Biochemist: The target is an ankyrin repeat protein from the Terrabacteria group: MIDALLDAGADIEAPGAVIASGTPLDDAVAFGQWNAARRLVERGAQTKLWHDAALGLLDHLKESFIGSTVPTPDEITKAFWCACYGGQKSTAEYLLEHDADINWIGYDKLPPLDTARRSNDCELVEWLRSRGALSAGDLG

The starting binder is a nanobody: QVQLQESGGGLVQAGGSLRLSCVASGREIYGYSMVWFRQAPGKERKFVAAIGVFGIRYAESVKGRFTISRDNAKNTVHLQMNSLKPEDTAVYYCHSDDDFYGADYWGKGTQVTVSS

Here is the predicted structure of the unmutated complex.
């Protein structure tokens, strides 16, 4: 159903899908609909830092750090969490090099390590642990 | 191997309330989208509500009456259904998909019957 709501583009009937509080890309990323999110970006959807992080768009993500306005520490940490949520080691690594908090207890009460596990990406999870990431149980 | 099990359905008079639960086994539900669908007799399965990591969506027909919530500690998603109407009568299904691997999971459904 979520794919069908996002796939139609113009005919989404779900409350809030058309409203200013969230774009279709916001919804696609927030609901973990990666294929729909990538299709939206390919069709020209504008991305935010946390979209770039979650989708692994490293080159575009780096552009946020070159301009006159750079991401705040809070934005970097949230984007890092989203990179882990999206299973994207490349953007996670870059954001960690820019002082993301590797153990921030983020959305859904999850630290980055716990949300990264949903991807079943052993390389990402092992890398996070090697850098000091802890599960919610170990932080608690 | 993920299994979803709905409960909380039943017979209720119009204006009443029910609370549906969907318990997941085989994986944690945190970080996944969880969706309720319903199917009335002879009709297509229709979207009811979804809860993702930082978003909640409702079908227009249930907005203001139904509330979706998640209890990660119990690996459970709830659908609180208030001000029930006869047109809410349906089998309610819990659904989750795993877009990383293209797998999707459905519960067996729970019947909700709203009498006038």
């Amino acid at each position: 159903m979520i794919d069908a709501l996002l796939d139609a583009g113009a005919d989404i009937e779900a409350p809030g899908a058309v409203i200013a509080s969230g774009t279709p890309l916001d919804d696609a990323v927030a609901f973990g609909q990666w294929n729909a999110a990538r299709r939206l970006v390919e069709r020209g959807a504008q991305t935010k830092l946390w979209h770039d992080a979650a989708l692994g768009l490293l080159d575009h993500l780096k552009e946020s750090f070159i301009g006159s306005t750079v991401p705040t520490p809070d934005e970097i940490t949230k984007a890092f969490w989203c990179a882990c949520y999206g299973g994207q080691k490349s953007t996670a690594e870059y954001l960690l090099e820019h002082d993301a908090d590797i153990n921030w207890i983020g959305y859904d009460k999850l630290p980055p390590l716990d949300t990264a596990r949903r991807s079943n990406d052993c390389e990402l999870v092992e890398w996070l642990r090697s850098r000091g990431a802890l599960s919610a149980g170990d932080l608690g | 191997q993920v299994q979803l099990q709905e409960s909380g359905g039943g017979l209720v008079q119009a204006g009443g309330s029910l609370r549906l639960s969907c318990v997941a086994s085989g994986r944690e539900i945190y970080g996944y989208s969880m969706v309720w669908f319903r199917q009335a007799p002879g009709k297509e399965r229709k979207f009811v509500a979804a809860i993702g990591v930082f978003g909640i969506r409702y079908a227009e027909s249930v907005k203001g009456r139904f509330t979706i919530s998640r209890d990660n500690a119990k690996n459970t998603v709830h659908l609180q259904m208030n001000s029930l109407k006869p047109e809410d009568t349906a089998v309610y299904y819990c659904h989750s998909d795993d877009d990383f691997y293209g797998a999707d999971y459905w519960g067996k459904g729970t019947q909700v019957t709203v009498s006038s």

How does it sit?

Structural biologist: The structures are computed, not measured, so every binding effect is a prediction. Numbering runs sequentially along each chain. In CDR2, V53 and F54 rest against target aromatics including W81 and Y107, while R57 forms a salt bridge with target D27. CDR1 meets target F31 and R118, CDR3's F100 lies against target W34, and framework R70 pairs with target D108.

Biochemist: Evaluate V53A: better binder, worse, or equivalent?

Structural biologist: A better predicted binder, so it becomes the running best. Alanine gives up target W81 and Y107 but keeps Y85, and its backbone hydrogen-bonds to that of target A30. A smaller side chain may let CDR2 settle closer.

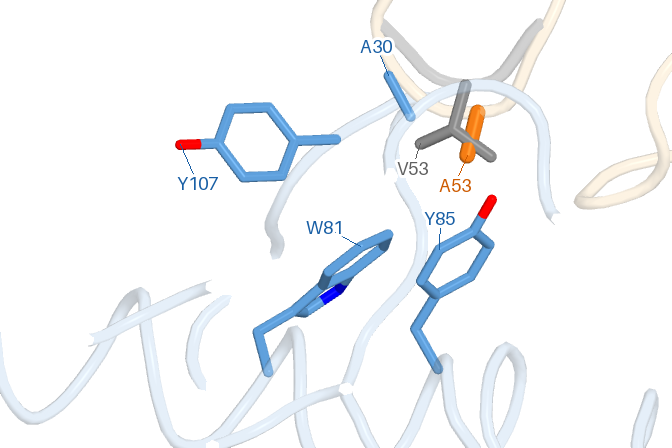
V53A beside target A30, W81, Y85 and Y107, with the old side chain gray, the new orange and target residues blue. Dashes in these pictures mark polar contacts in a single prediction; the text follows the consensus of the predictions, so the two can differ.

Biochemist: Would A53W, F54Y and D99L together bind weaker than the running best, or stronger?

Structural biologist: Far weaker, by prediction. The nanobody cannot be placed reliably, so contacts cannot say which substitution is responsible.

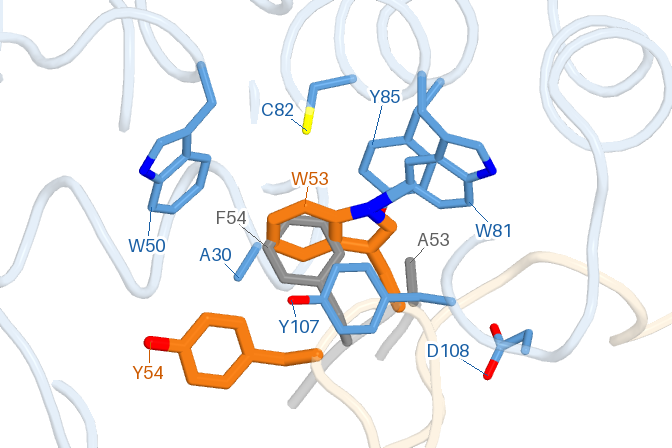
F54Y and A53W near target W50, W81, Y85 and Y107.

Biochemist: What happens to binding with D99F?

Structural biologist: It is expected to drop sharply. This CDR3 aspartate hydrogen-bonds to the backbone of target W34 and N35; with phenylalanine, no dependable arrangement emerges. A bulky hydrophobic ring probably suits that polar spot poorly.

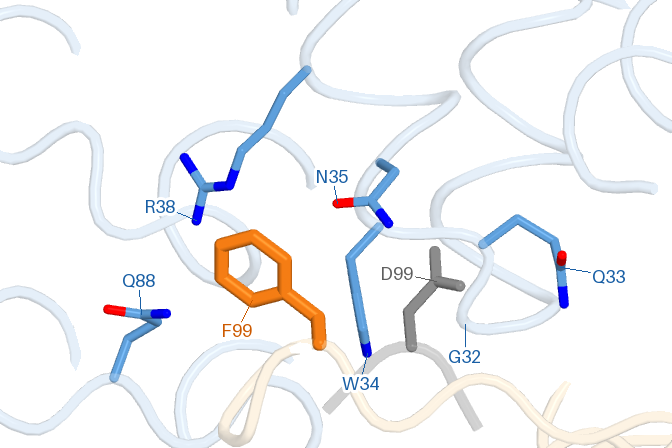
D99F near target Q33, W34 and N35.

Biochemist: In the model, does G55A tighten or loosen the complex?

Structural biologist: It tightens the modelled complex and is kept. Glycine only grazes target F31, whereas alanine packs against it, plausibly filling a small gap beside CDR2 with its methyl group.

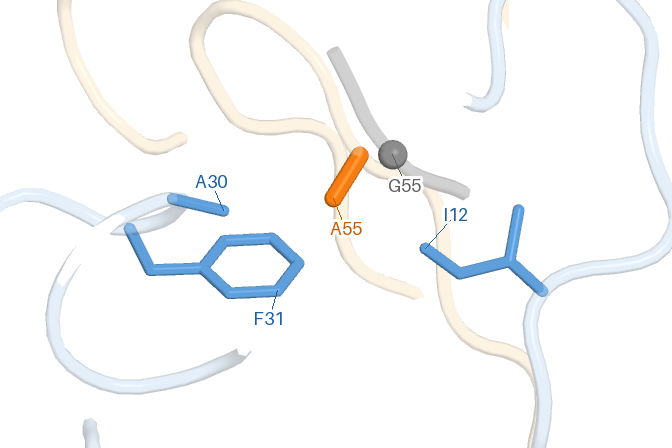
G55A near target I12, A30 and F31.

Biochemist: Is D99L alone better, worse, or equivalent?

Structural biologist: Worse, in the prediction. Aspartate's hydrogen bonds to the target backbone disappear, and leucine finds no lasting contact to replace them.

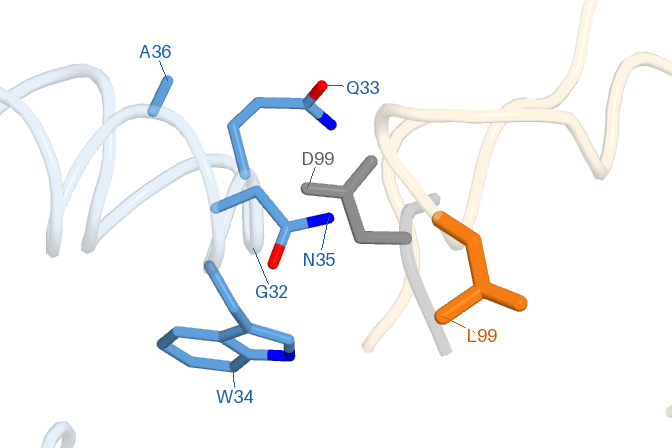
D99L near target G32, Q33, W34 and N35.

Biochemist: Would Y30E with F54M bind weaker or stronger?

Structural biologist: Stronger, the model suggests, and both carry forward. Flexible methionine retains most of phenylalanine's partners, including target W50, W81, Y85 and Y107. Glutamate only brushes target L110, where tyrosine packs, and binder Y32 gains a hydrogen bond to target R118's backbone. Other contacts vanish, and neither substitution can be credited alone.

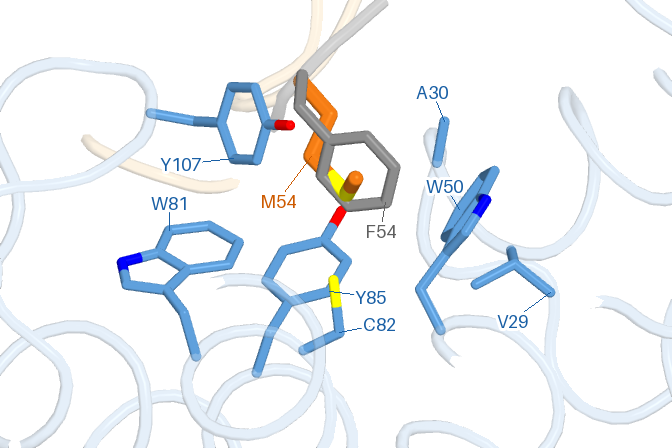
F54M among target W50, W81, C82, Y85 and Y107.

Biochemist: What happens with G31Y, Y32G and S33W in CDR1?

Structural biologist: Predicted binding falls steeply. The new tyrosine reaches target L110 and the tryptophan spreads over target M1, L5, F31 and Q33, but glycine nearly abandons target R118. Binder D99 also loses contacts, so the added bulk may unsettle neighboring loops.

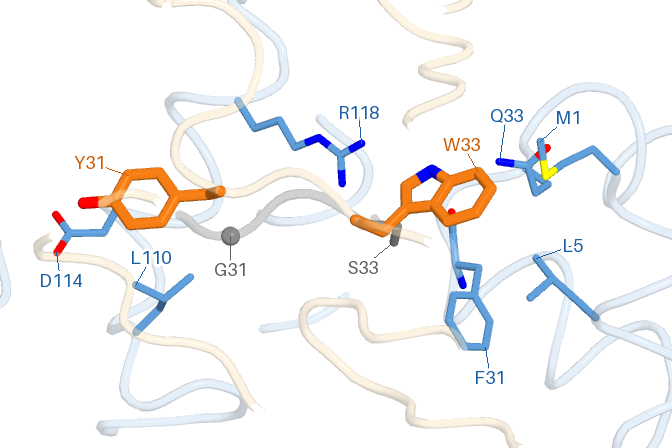
S33W and G31Y near target M1, F31, L110 and R118.

Biochemist: Does Y101K tighten or loosen the complex?

Structural biologist: It tightens the computed complex and joins the running best. By now this CDR3 tyrosine has no consistent partner, and lysine merely skims target N120, so local contacts explain little. Elsewhere, hydrogen bonds reshuffle, with binder N72 regaining one to target D108.

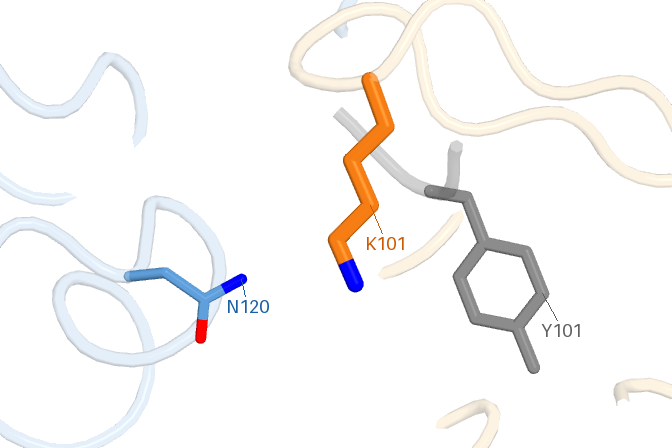
Y101K near target N120, with the old binder laid onto the new pose.

Biochemist: Evaluate Y32S: better, worse, or equivalent?

Structural biologist: About equivalent in the model, so tyrosine stays. Serine gives up most of the packing against target R118, suggesting that the ring is dispensable.

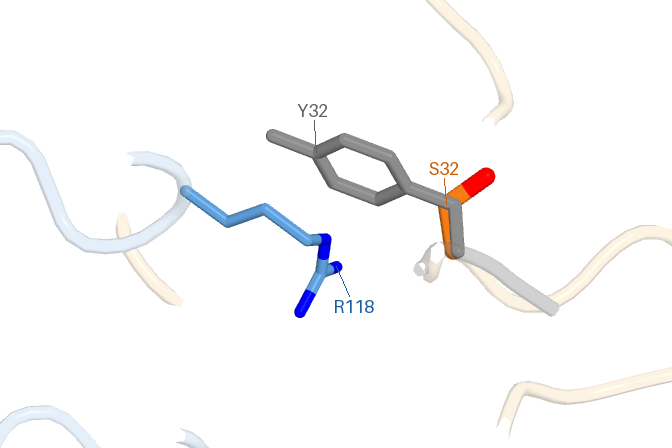
Y32S beside target R118.

Biochemist: Would the variant with E28P, E30D and D99P bind weaker or stronger?

Structural biologist: Stronger, by prediction, and all three are kept. Binder position 28 has no stable contact either way, and D30 touches target L110 more lightly than E30. P99 gives up aspartate's hydrogen bonds to target W34 and N35. The contacts don't explain the gain; the prolines might stiffen their loops, but no substitution is isolated.

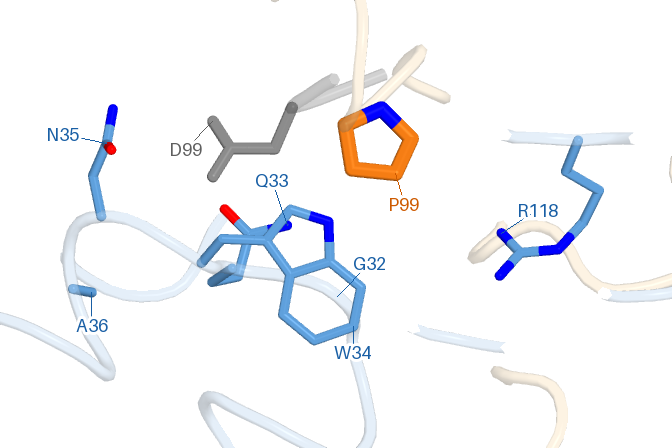
D99P near target G32, W34, N35 and R118.

Biochemist: What happens to binding with G31S?

Structural biologist: It is predicted to go far down. Serine leans on target R118, but glycine's backbone hydrogen bond to target D108 disappears, binder R70 stops packing there, and the nanobody shifts.

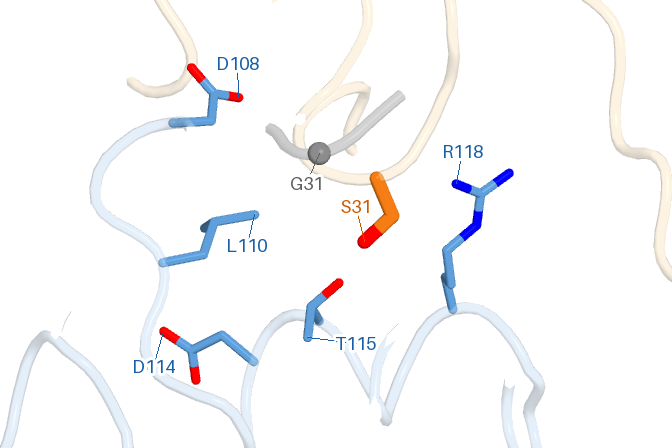
G31S near target D108, L110 and R118.

Biochemist: Does G31L tighten or loosen the complex?

Structural biologist: It loosens the modelled complex greatly. Leucine also trades target D108 for R118, and binder Y32 and R70 lose their packing. Perhaps this backbone needs glycine's freedom to approach target D108.

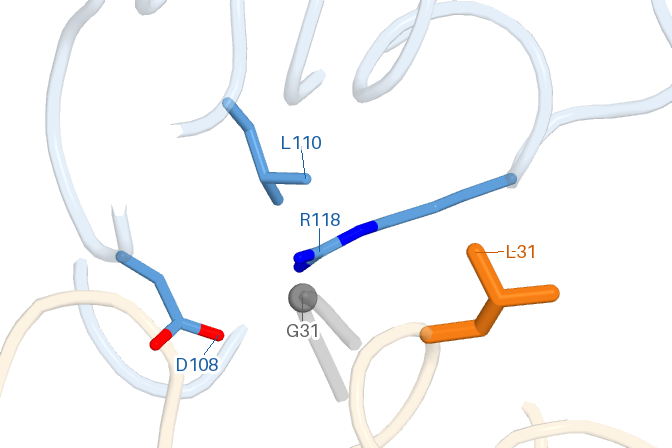
G31L near target D108, L110 and R118.

Biochemist: Is S33Y better, worse, or equivalent?

Structural biologist: A far worse predicted binder. Tyrosine loses serine's hydrogen bond to target F31's backbone and bonds to target Q33, while binder D97 loses its own bond to that residue. The ring probably crowds a site suited to something small.

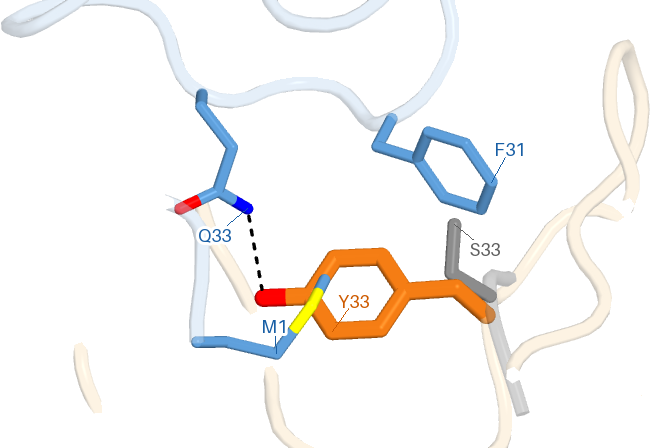
S33Y near target M1, F31 and Q33.

Biochemist: Would A53V, P99D and G102D together bind weaker or stronger?

Structural biologist: Much weaker, the model says. Valine regains target W81 and Y107, D99 recovers its bonds to the target backbone, and D102 just reaches target N35. Those added contacts neither explain the loss nor identify its source.

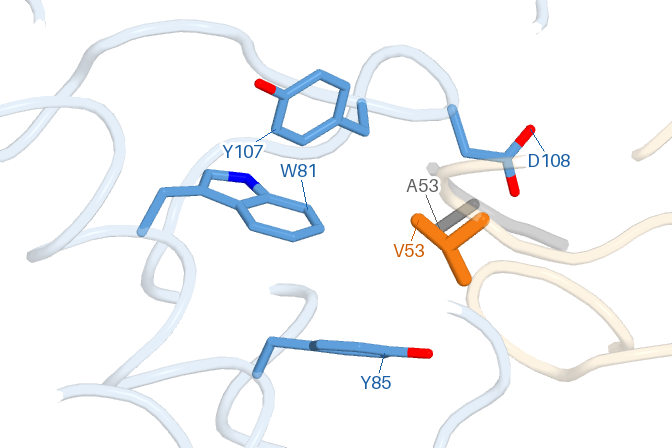
A53V near target W81, Y85 and Y107.

Biochemist: What happens to binding in the G31V variant?

Structural biologist: Computed binding drops heavily. Valine rests on target R118, and the backbone bond to target D108 is lost again. Polar and hydrophobic replacements fare alike, suggesting that the trouble is having a side chain at all.

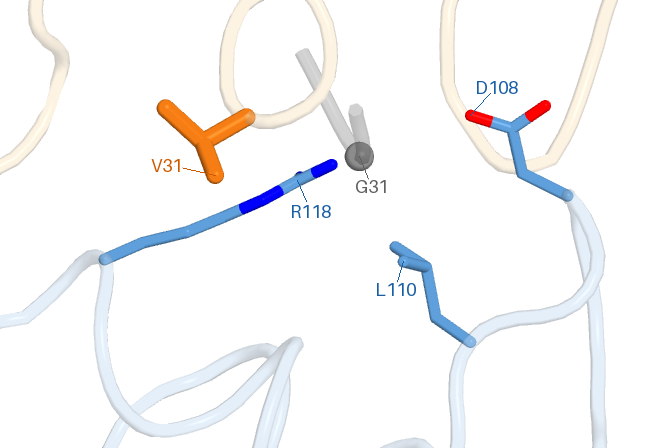
G31V near target D108, L110 and R118.

Biochemist: Do Y32D, R57Y and P99N tighten or loosen the complex?

Structural biologist: They loosen the predicted complex greatly. D32 gains a salt bridge with target R118, and N99 hydrogen-bonds to the backbone of target F31 and G32. Y57, however, replaces the salt bridge to target D27 with a hydrogen bond. Losing that charge pair may be costly, though the effects cannot be separated.

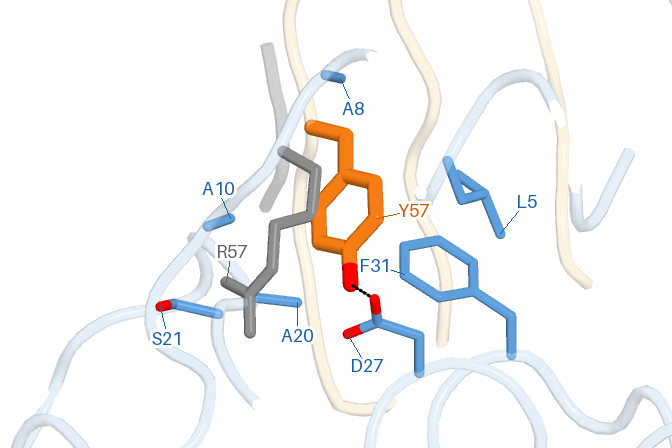
R57Y near target L5, A10, D27 and F31.

Biochemist: Which design is best overall?

Structural biologist: The one carrying E28P, Y30D, V53A, F54M, G55A, D99P and Y101K. Its interface is confidently modelled, and it is predicted to bind far better than the start: QVQLQESGGGLVQAGGSLRLSCVASGRPIDGYSMVWFRQAPGKERKFVAAIGAMAIRYAESVKGRFTISRDNAKNTVHLQMNSLKPEDTAVYYCHSDDPFKGADYWGKGTQVTVSS

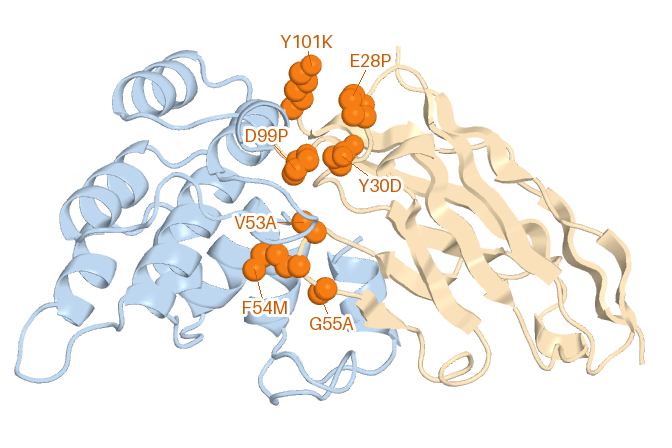
The whole final complex, with the target pale blue, the binder pale orange and side chains that differ from the start as orange spheres.

Biochemist: What does this target want from a binder?

Structural biologist: The predictions favor a hydrophobic residue at binder position 54, here methionine, among target W50, W81, Y85 and Y107, flanked by small alanines against target Y85 and F31. They favor glycine at 31, whose backbone reaches target D108, and serine at 33, bonded to target F31's backbone. The best model also keeps positive R57 and R70 opposite target D27 and D108, and aromatic F100 against target W34, although no variant tests these individually. Lysine is favored over tyrosine at 101, and proline is accommodated at 99 alongside other substitutions. The predictions argue against adding a side chain at 31, an aromatic ring at 33, or a large hydrophobic residue at 99.